Substitutions in a minibinder against ependymin-related protein 1

The target was ependymin-related protein 1 from the abalone Haliotis asinina, or possibly one domain of it. Its binding site lay mostly on β-strands rich in aromatic and aliphatic side chains, bordered by loops bearing several acidic residues.

Target sequence: SICCPPKQFNSYQYVTFVNSTTTIRALYYIVYDGDNQRYLITGDRNNKQLVGTTKVIYDYKKRIAYSIDAKARTCSKFPVQGQFEDQENVCVPGGAEILGPLFYGYNQSRLNSQSYAYNTTSLDGSHHNVVTTVSEDDCVPIVICTITTGGPGGNSLYTVGYNDFYPGIKDITVFDIPPYCNA

Starting 70-residue minibinder: EELSEEEKEKIEDAKKFNEVISEFDNLDEFEQLKIIIALHMKKQSGKTKKEFLELVKEQTSDEKIKKILE

The two are predicted to dock like this:
């Protein structure tokens, strides 16, 4: 691969999904801990200040996922399926088309970036055209945009914007499982 | 020309995918988070609509989603 994002990070994710029948737009917060094969997602689609009251933790070493409502002090558990490698944050594949360097911002307040384009196919006949933009020197994701065409079910657009990206884990204790998950 | 059984299955999977996605705004926050994770991994990993549906089926607690995926 040309480059890979950090194996540990915190970030907001601004998610948009659109097809012929549905629009989803939401802002979520992810803490991704690839070194320990786990991650969590929290927040709600429309509230930029509501981080941390509800979260879902996926722990691939324990093979358990937890839906935690800290306000209600409730928890449910469900099994984790598949392999952690299927959940890895996406590297830019070798052979991707290099779109020239660009930057975000202006004057002295800017972030140098590099964009790449590539295509993938799913076994169901869907074709995915991906454009991913990362920081130029360290492959920090900025935005990923996927256009899906072909196959049954019609066309779709899926984008993820990465805001306030922080490499590493700010607070490892966010992964602590509350005692009320054990009842 | 008759559709093969494989083609019929892909069409049915796509129909179910669209039904599940269309329910997004009606789901509680936990179920919405589960759908977003499934969408994220499907798009980034090149997984099929069938694989998306299998992941959602295993994670969901929502009764309408369970019925769609029966």
């Amino acid at each position: 691969s040309i480059c890979c994002p950090p194996k540990q990070f915190n970030s907001y994710q601004y998610v948009t999904f659109v097809n012929s029948t549905t629009t989803i737009r939401a802002l979520y917060y992810i803490v991704y801990d690839g070194d320990n094969q786990r991650y969590l997602i929290t927040g709600d689609r429309n509230n930029k200040q509501l981080v941390g009251t509800t979260k879902v933790i996926y722990d691939y070493k324990k093979r358990i996922a937890y839906s935690i409502d800290a306000k209600a002090r409730t928890c449910s558990k469900f099994p984790v399926q598949g392999q952690f490698e299927d959940q890895e944050n996406v590297c830019v594949p070798g052979g991707a088309e290099i779109l020239g360097p660009l930057f975000y911002g202006y004057n002295q307040s800017r972030l140098n970036s590099q964009s790449y384009a590539y295509n993938t196919t799913s076994l169901d006949g869907s074709h995915h055209n991906v454009v991913t933009t990362v920081s130029e020197d360290d492959c920090v994701p900025i935005v990923i945009c996927t256009i899906t065409t072909g196959g049954p079910g019609g066309n779709s657009l899926y984008t993820v914007g990465y805001n306030d990206f922080y490499p590493g884990i700010k607070d490892i204790t966010v992964f602590d499982i509350p005692p009320y998950c054990n009842a | 020309e008759e559709l093969s059984e494989e083609e019929k299955e892909k069409i049915e999977d796509a129909k179910k995918f669209n039904e599940v996605i269309s329910e997004f705004d009606n789901l509680d926050e936990f179920e919405q988070l589960k759908i977003i994770i499934a969408l994220h991994m499907k798009k980034q990993s090149g997984k099929t609509k069938k694989e998306f549906l299998e992941l959602v089926k295993e994670q969901t607690s929502d009764e309408k989603i369970k019925k769609i995926l029966e």

The binder's second helix lay across the strands, against target Y28, I41, Y58 and Y158. Its first helix met target F17 and P152, while the loop leading into its third helix approached target D86 and D124. All structures, gains, losses and ties described here were computed rather than measured. Each variant was built on and compared with the reference, meaning the best design up to that point.

1. K10→L + Q44→R. In the first helix, binder K10 hydrogen-bonded to the backbone of target L123 and touched D124; in the second, Q44 rested on target V90. The pair was neutral in silico, and the starting design remained the reference. L10 kept only the D124 contact, while R44 added hydrogen bonds to target N89 and Y162. Bonds gained in one place may have offset those lost elsewhere.

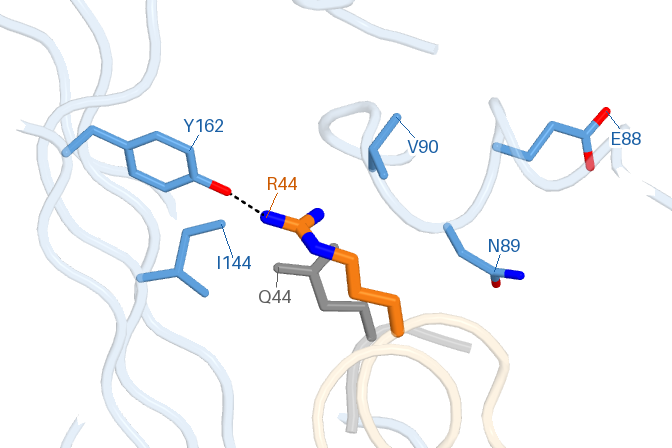
Q44→R near target N89, V90 and Y162, with the old side chain gray, the new one orange and target residues blue. These views use one predicted model apiece and draw its polar contacts as dashes; some don't hold up in repeat predictions, and the text doesn't count them.

2. H40→K + M41→N. On the second helix, H40 hydrogen-bonded to target Y158 and touched V160, and M41 lay against target Q87. This variant was predicted to stabilize the complex greatly and became the reference. K40 formed a hydrogen bond with target Q13 and a salt bridge with E88, while N41 touched target D86. A positive charge and a small amide plausibly suited this acidic loop, although neither substitution was tested alone.

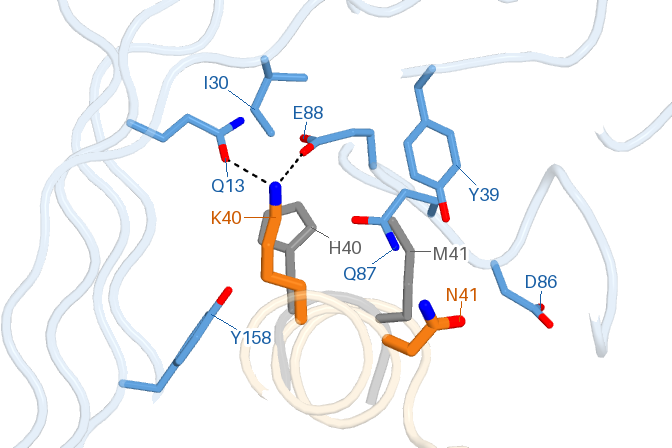
H40→K + M41→N among target Q13, D86, Q87, E88 and Y158.

3. I21→L + Q59→F. First-helix I21 contacted target F17 and T22, and third-helix Q59 hydrogen-bonded to target Y58 and touched F78. Predicted stability was essentially unchanged, so neither substitution was kept. L21 retained target F17, and F59 retained target F78 without the hydrogen bond. The lost contacts may have been minor, or balanced by a new salt bridge between binder D25 and target R45.

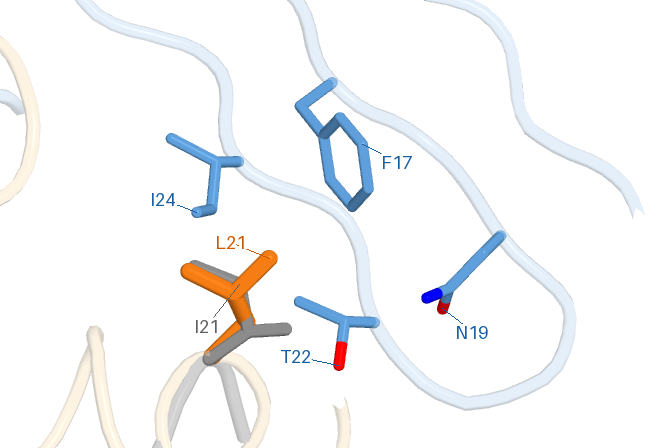
I21→L beside target F17, N19, T22 and I24.

4. I36→V + L39→F. Midway along the second helix, I36 sat against target Y28 and I41, and L39 against target F17. The variant tied with the reference in silico and was set aside. V36 kept both partners, while F39 reached target I24 and Y158 as well as F17. This hydrophobic patch seemed to accept modest changes in size without rewarding them.

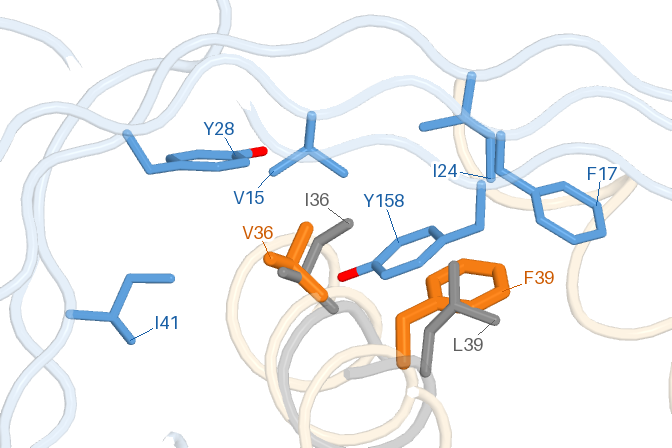
I36→V + L39→F facing target F17, I24, Y28, I41 and Y158.

5. K40→L + Q59→V. These substitutions replaced the lysine bonded to target Q13 and E88 and the glutamine bonded to target Y58. The computed effect was neutral, and the reference stood. L40 nestled against target Q13, V15, I30 and V160, and V59 touched target F78. Nonpolar packing at position 40 apparently could stand in for the salt bridge, so charge alone may not explain the earlier gain.

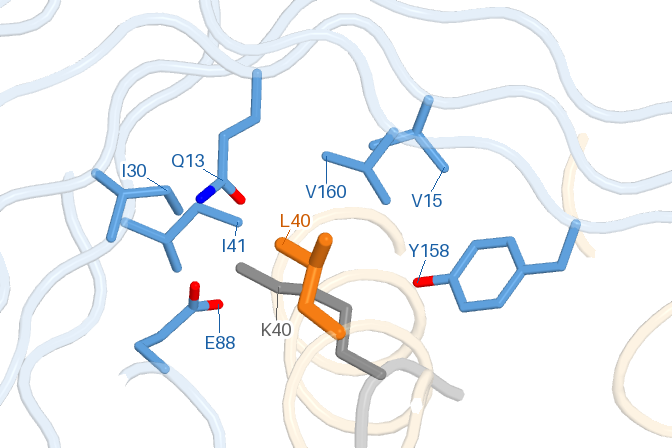
K40→L among target Q13, V15, I30, E88 and V160.

6. I36→W + Q59→R. Binder I36 lay on target Y28 and I41, while Q59 met target Y58 and F78. The variant underperformed in silico by a wide margin and was dropped. It could not be placed reliably on the target, leaving no new contacts to interpret. Since position 59 had tolerated other replacements, crowding by the bulky tryptophan was the likelier cause, though arginine could have contributed.

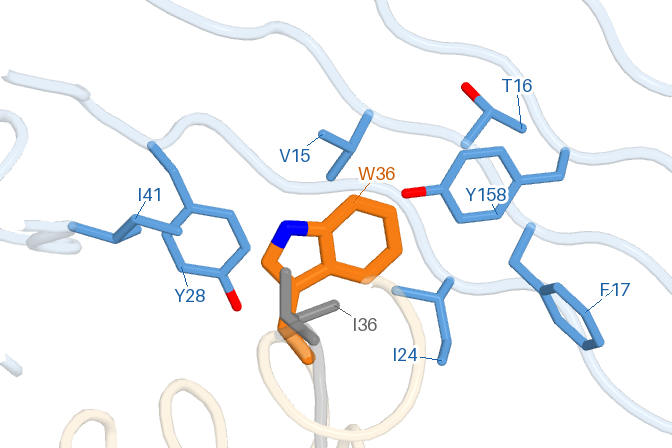
I36→W with target V15, F17, Y28, I41 and Y158.

7. I11→D. This first-helix isoleucine only grazed target P152. Its replacement probably underperformed in silico and was not retained. D11 made similarly faint contact, while binder K10 lost its packing against target D124 and binder L33 against target Y28. The local contacts offered no clear explanation, although aspartate generally suits the middle of a helix poorly.

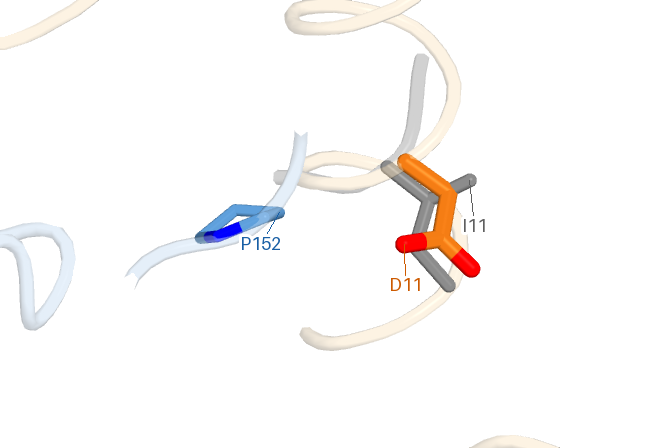
I11→D near target P152.

8. I37→Y + E58→Y. Second-helix I37 fitted against target Y39, I41 and Y58, and third-helix E58 touched target Q81. Together the tyrosines were predicted to destabilize the complex, and both were discarded. Y37 gained a hydrogen bond to target Y60 but lost I41, while binder Y58 bonded to target Q81 and touched P79. A large ring may have fitted poorly at position 37, at a cost the added hydrogen bonds did not repay.

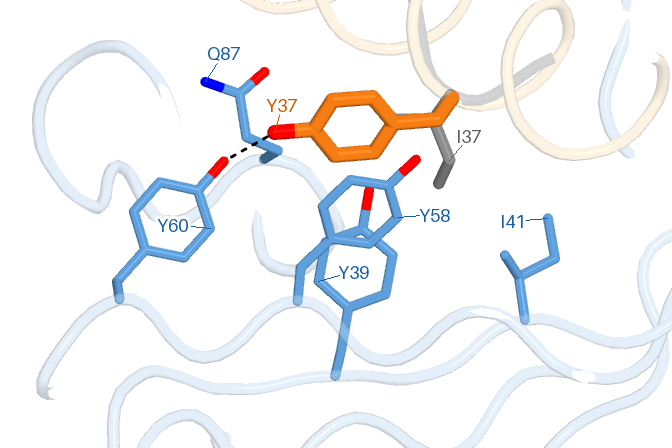
I37→Y among target Y39, I41, Y58 and Y60.

9. K10→E + K43→P. Binder K10 touched target D124, while second-helix K43 lay along target F17 and Y158 and hydrogen-bonded to T148 and S156. The variant performed about as well in silico as the reference, which stayed in place. E10 contacted target D124 and P152, and P43 met target D86 and N89 in a shifted pose. The contacts did not explain why losing those bonds and introducing a helix-disrupting proline cost so little.

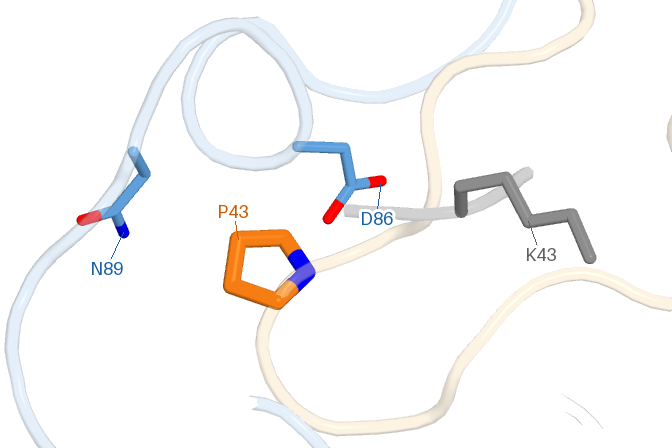
K43→P near target D86 and N89, with the old binder superimposed on the new pose.

10. I37→V + T48→S. Binder I37 contacted target Y39, I41 and Y58, and T48, in the loop after the second helix, touched target L123 and D124. This pair outperformed the reference in silico and was carried forward. V37 kept target I41 and Y58, and S48 kept D124. With no contacts added, the smaller side chains may simply have seated more easily. That would agree with the tyrosine result at position 37, but either substitution could have been responsible.

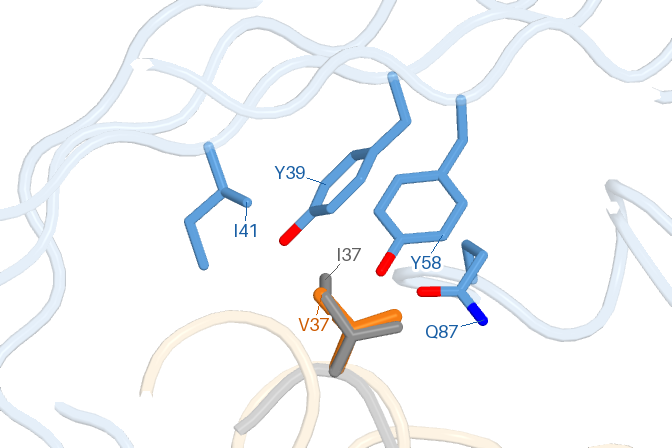
I37→V beside target Y39, I41 and Y58.

11. S45→Y + E58→L. At the end of the second helix, S45 had no consistent partner in this reference, while E58 touched target Q81. No appreciable change in stability was predicted, and the pair was left behind. Y45 reached target N89, P93, Y118 and T120 and bonded to the backbone of C91; L58 stayed on target Q81. The broader contact came with an altered pose, which may have cancelled its benefit.

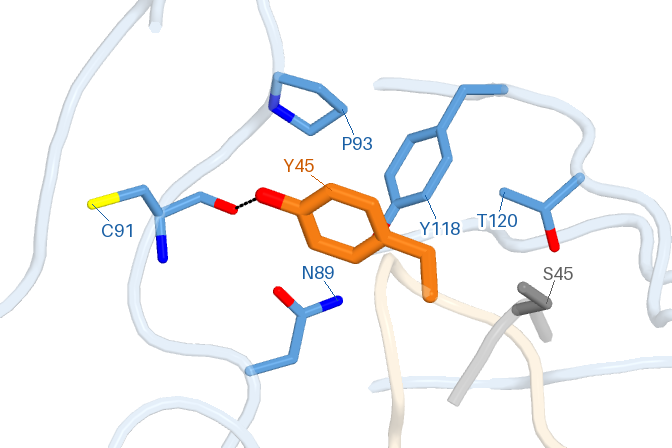
S45→Y near target N89, C91, P93, Y118 and T120, with the old binder overlaid on the new pose.

12. E29→Y + F30→Q. Early in the second helix, E29 touched target R45 and T54, and F30 covered target T54, S67, I68 and D69. The variant probably underperformed in silico, so the reference held. Y29 lay against target Y28, T42, G43 and L50, whereas Q30 made only a hydrogen bond to target S67. Losing the phenyl ring's broad packing plausibly outweighed what tyrosine added.

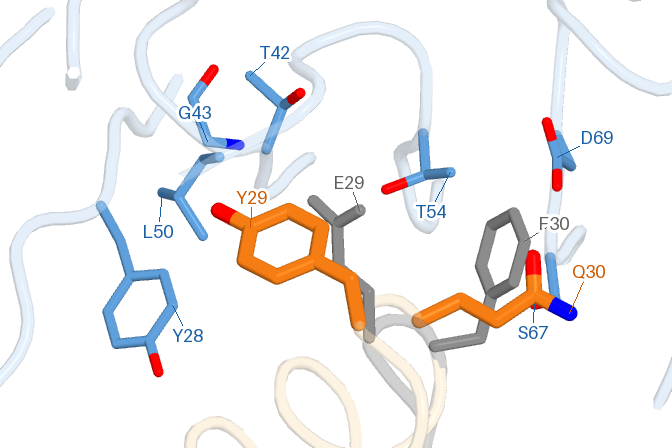
E29→Y + F30→Q with target Y28, G43, T54, S67 and D69.

13. K10→L + N18→E. On the first helix, K10 bonded to the backbone of target L123 and touched D124, and N18 bonded to target N19. The pair was predicted, with some doubt, to destabilize the complex and was not adopted. L10 lost the backbone bond, while E18 bonded to target N19, T21 and T22. Because K10→L had appeared in a neutral variant, suspicion fell on glutamate, whose charge may have been costly to shield from water among uncharged partners.

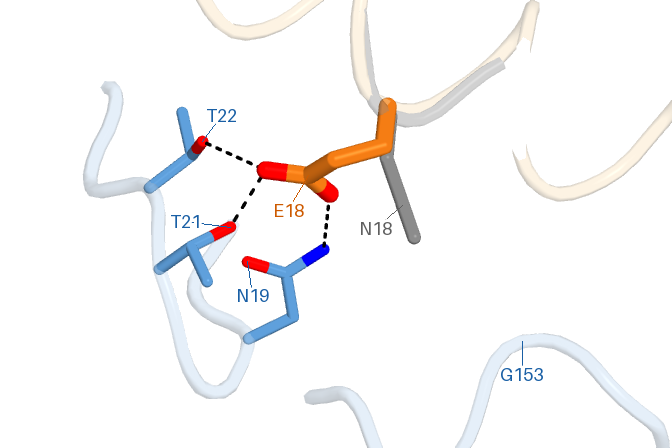
N18→E beside target N19, T21, T22 and G153.

14. K42→Y. This second-helix lysine had no persistent contact with the target. The single substitution was predicted to stabilize the complex and gave a new reference. Y42 only brushed target D124, S126 and H128, but binder N18 gained a bond to the backbone of target G153, and binder Q44 settled against target Y158. The benefit may therefore have been indirect, through the positioning of the helices.

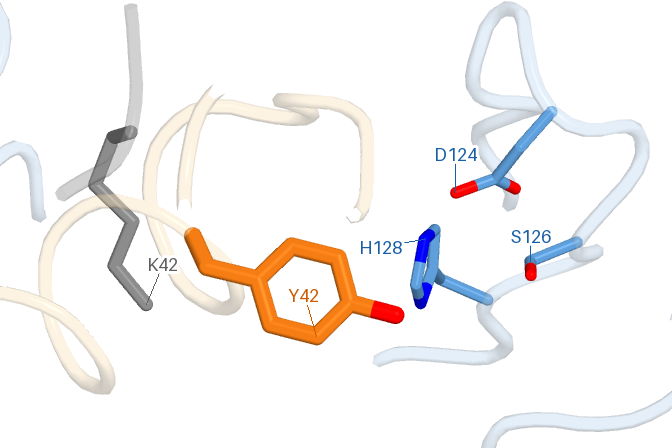
K42→Y near target D124, S126 and H128, with the old binder superimposed on the new pose.

The best design overall was variant 14, which carried I37→V + H40→K + M41→N + K42→Y + T48→S. It far outperformed the starting design in silico, and its interface was modelled with confidence.

Final sequence: EELSEEEKEKIEDAKKFNEVISEFDNLDEFEQLKIIVALKNYKQSGKSKKEFLELVKEQTSDEKIKKILE

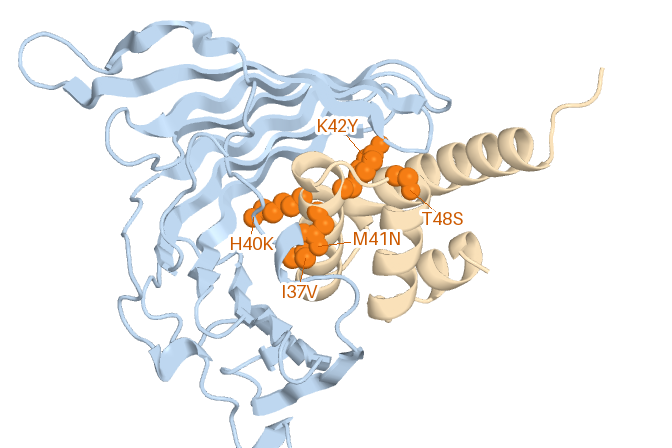
The whole final complex, with the target pale blue, the binder pale orange and side chains that differ from the start as orange spheres.

Against this target, the predictions favored a second helix with a closely fitting hydrophobic face: an aromatic F30 over target T54 and S67 to D69, L33 and compact aliphatic residues at 36 and 37 around target Y28, I41 and Y58, and a nonpolar residue at 39. Binder F17, I21 and F24 extended this surface over target F17 and I24. Position 40 accepted either a lysine reaching target E88 or a leucine against the strands. Around the edge, binder K47 and K49 paired with target D86 and D124. Tyrosine was favored at 42 on its own, whereas the small polar N41 and S48 were favored only as members of pairs.

The predictions argued against large aromatics at 36 and 37, though both were tested alongside other substitutions. More tentatively, they disfavored acidic residues at 11 and 18 and loss of the ring at 30. Extra contacts alone were a poor guide to predicted stability.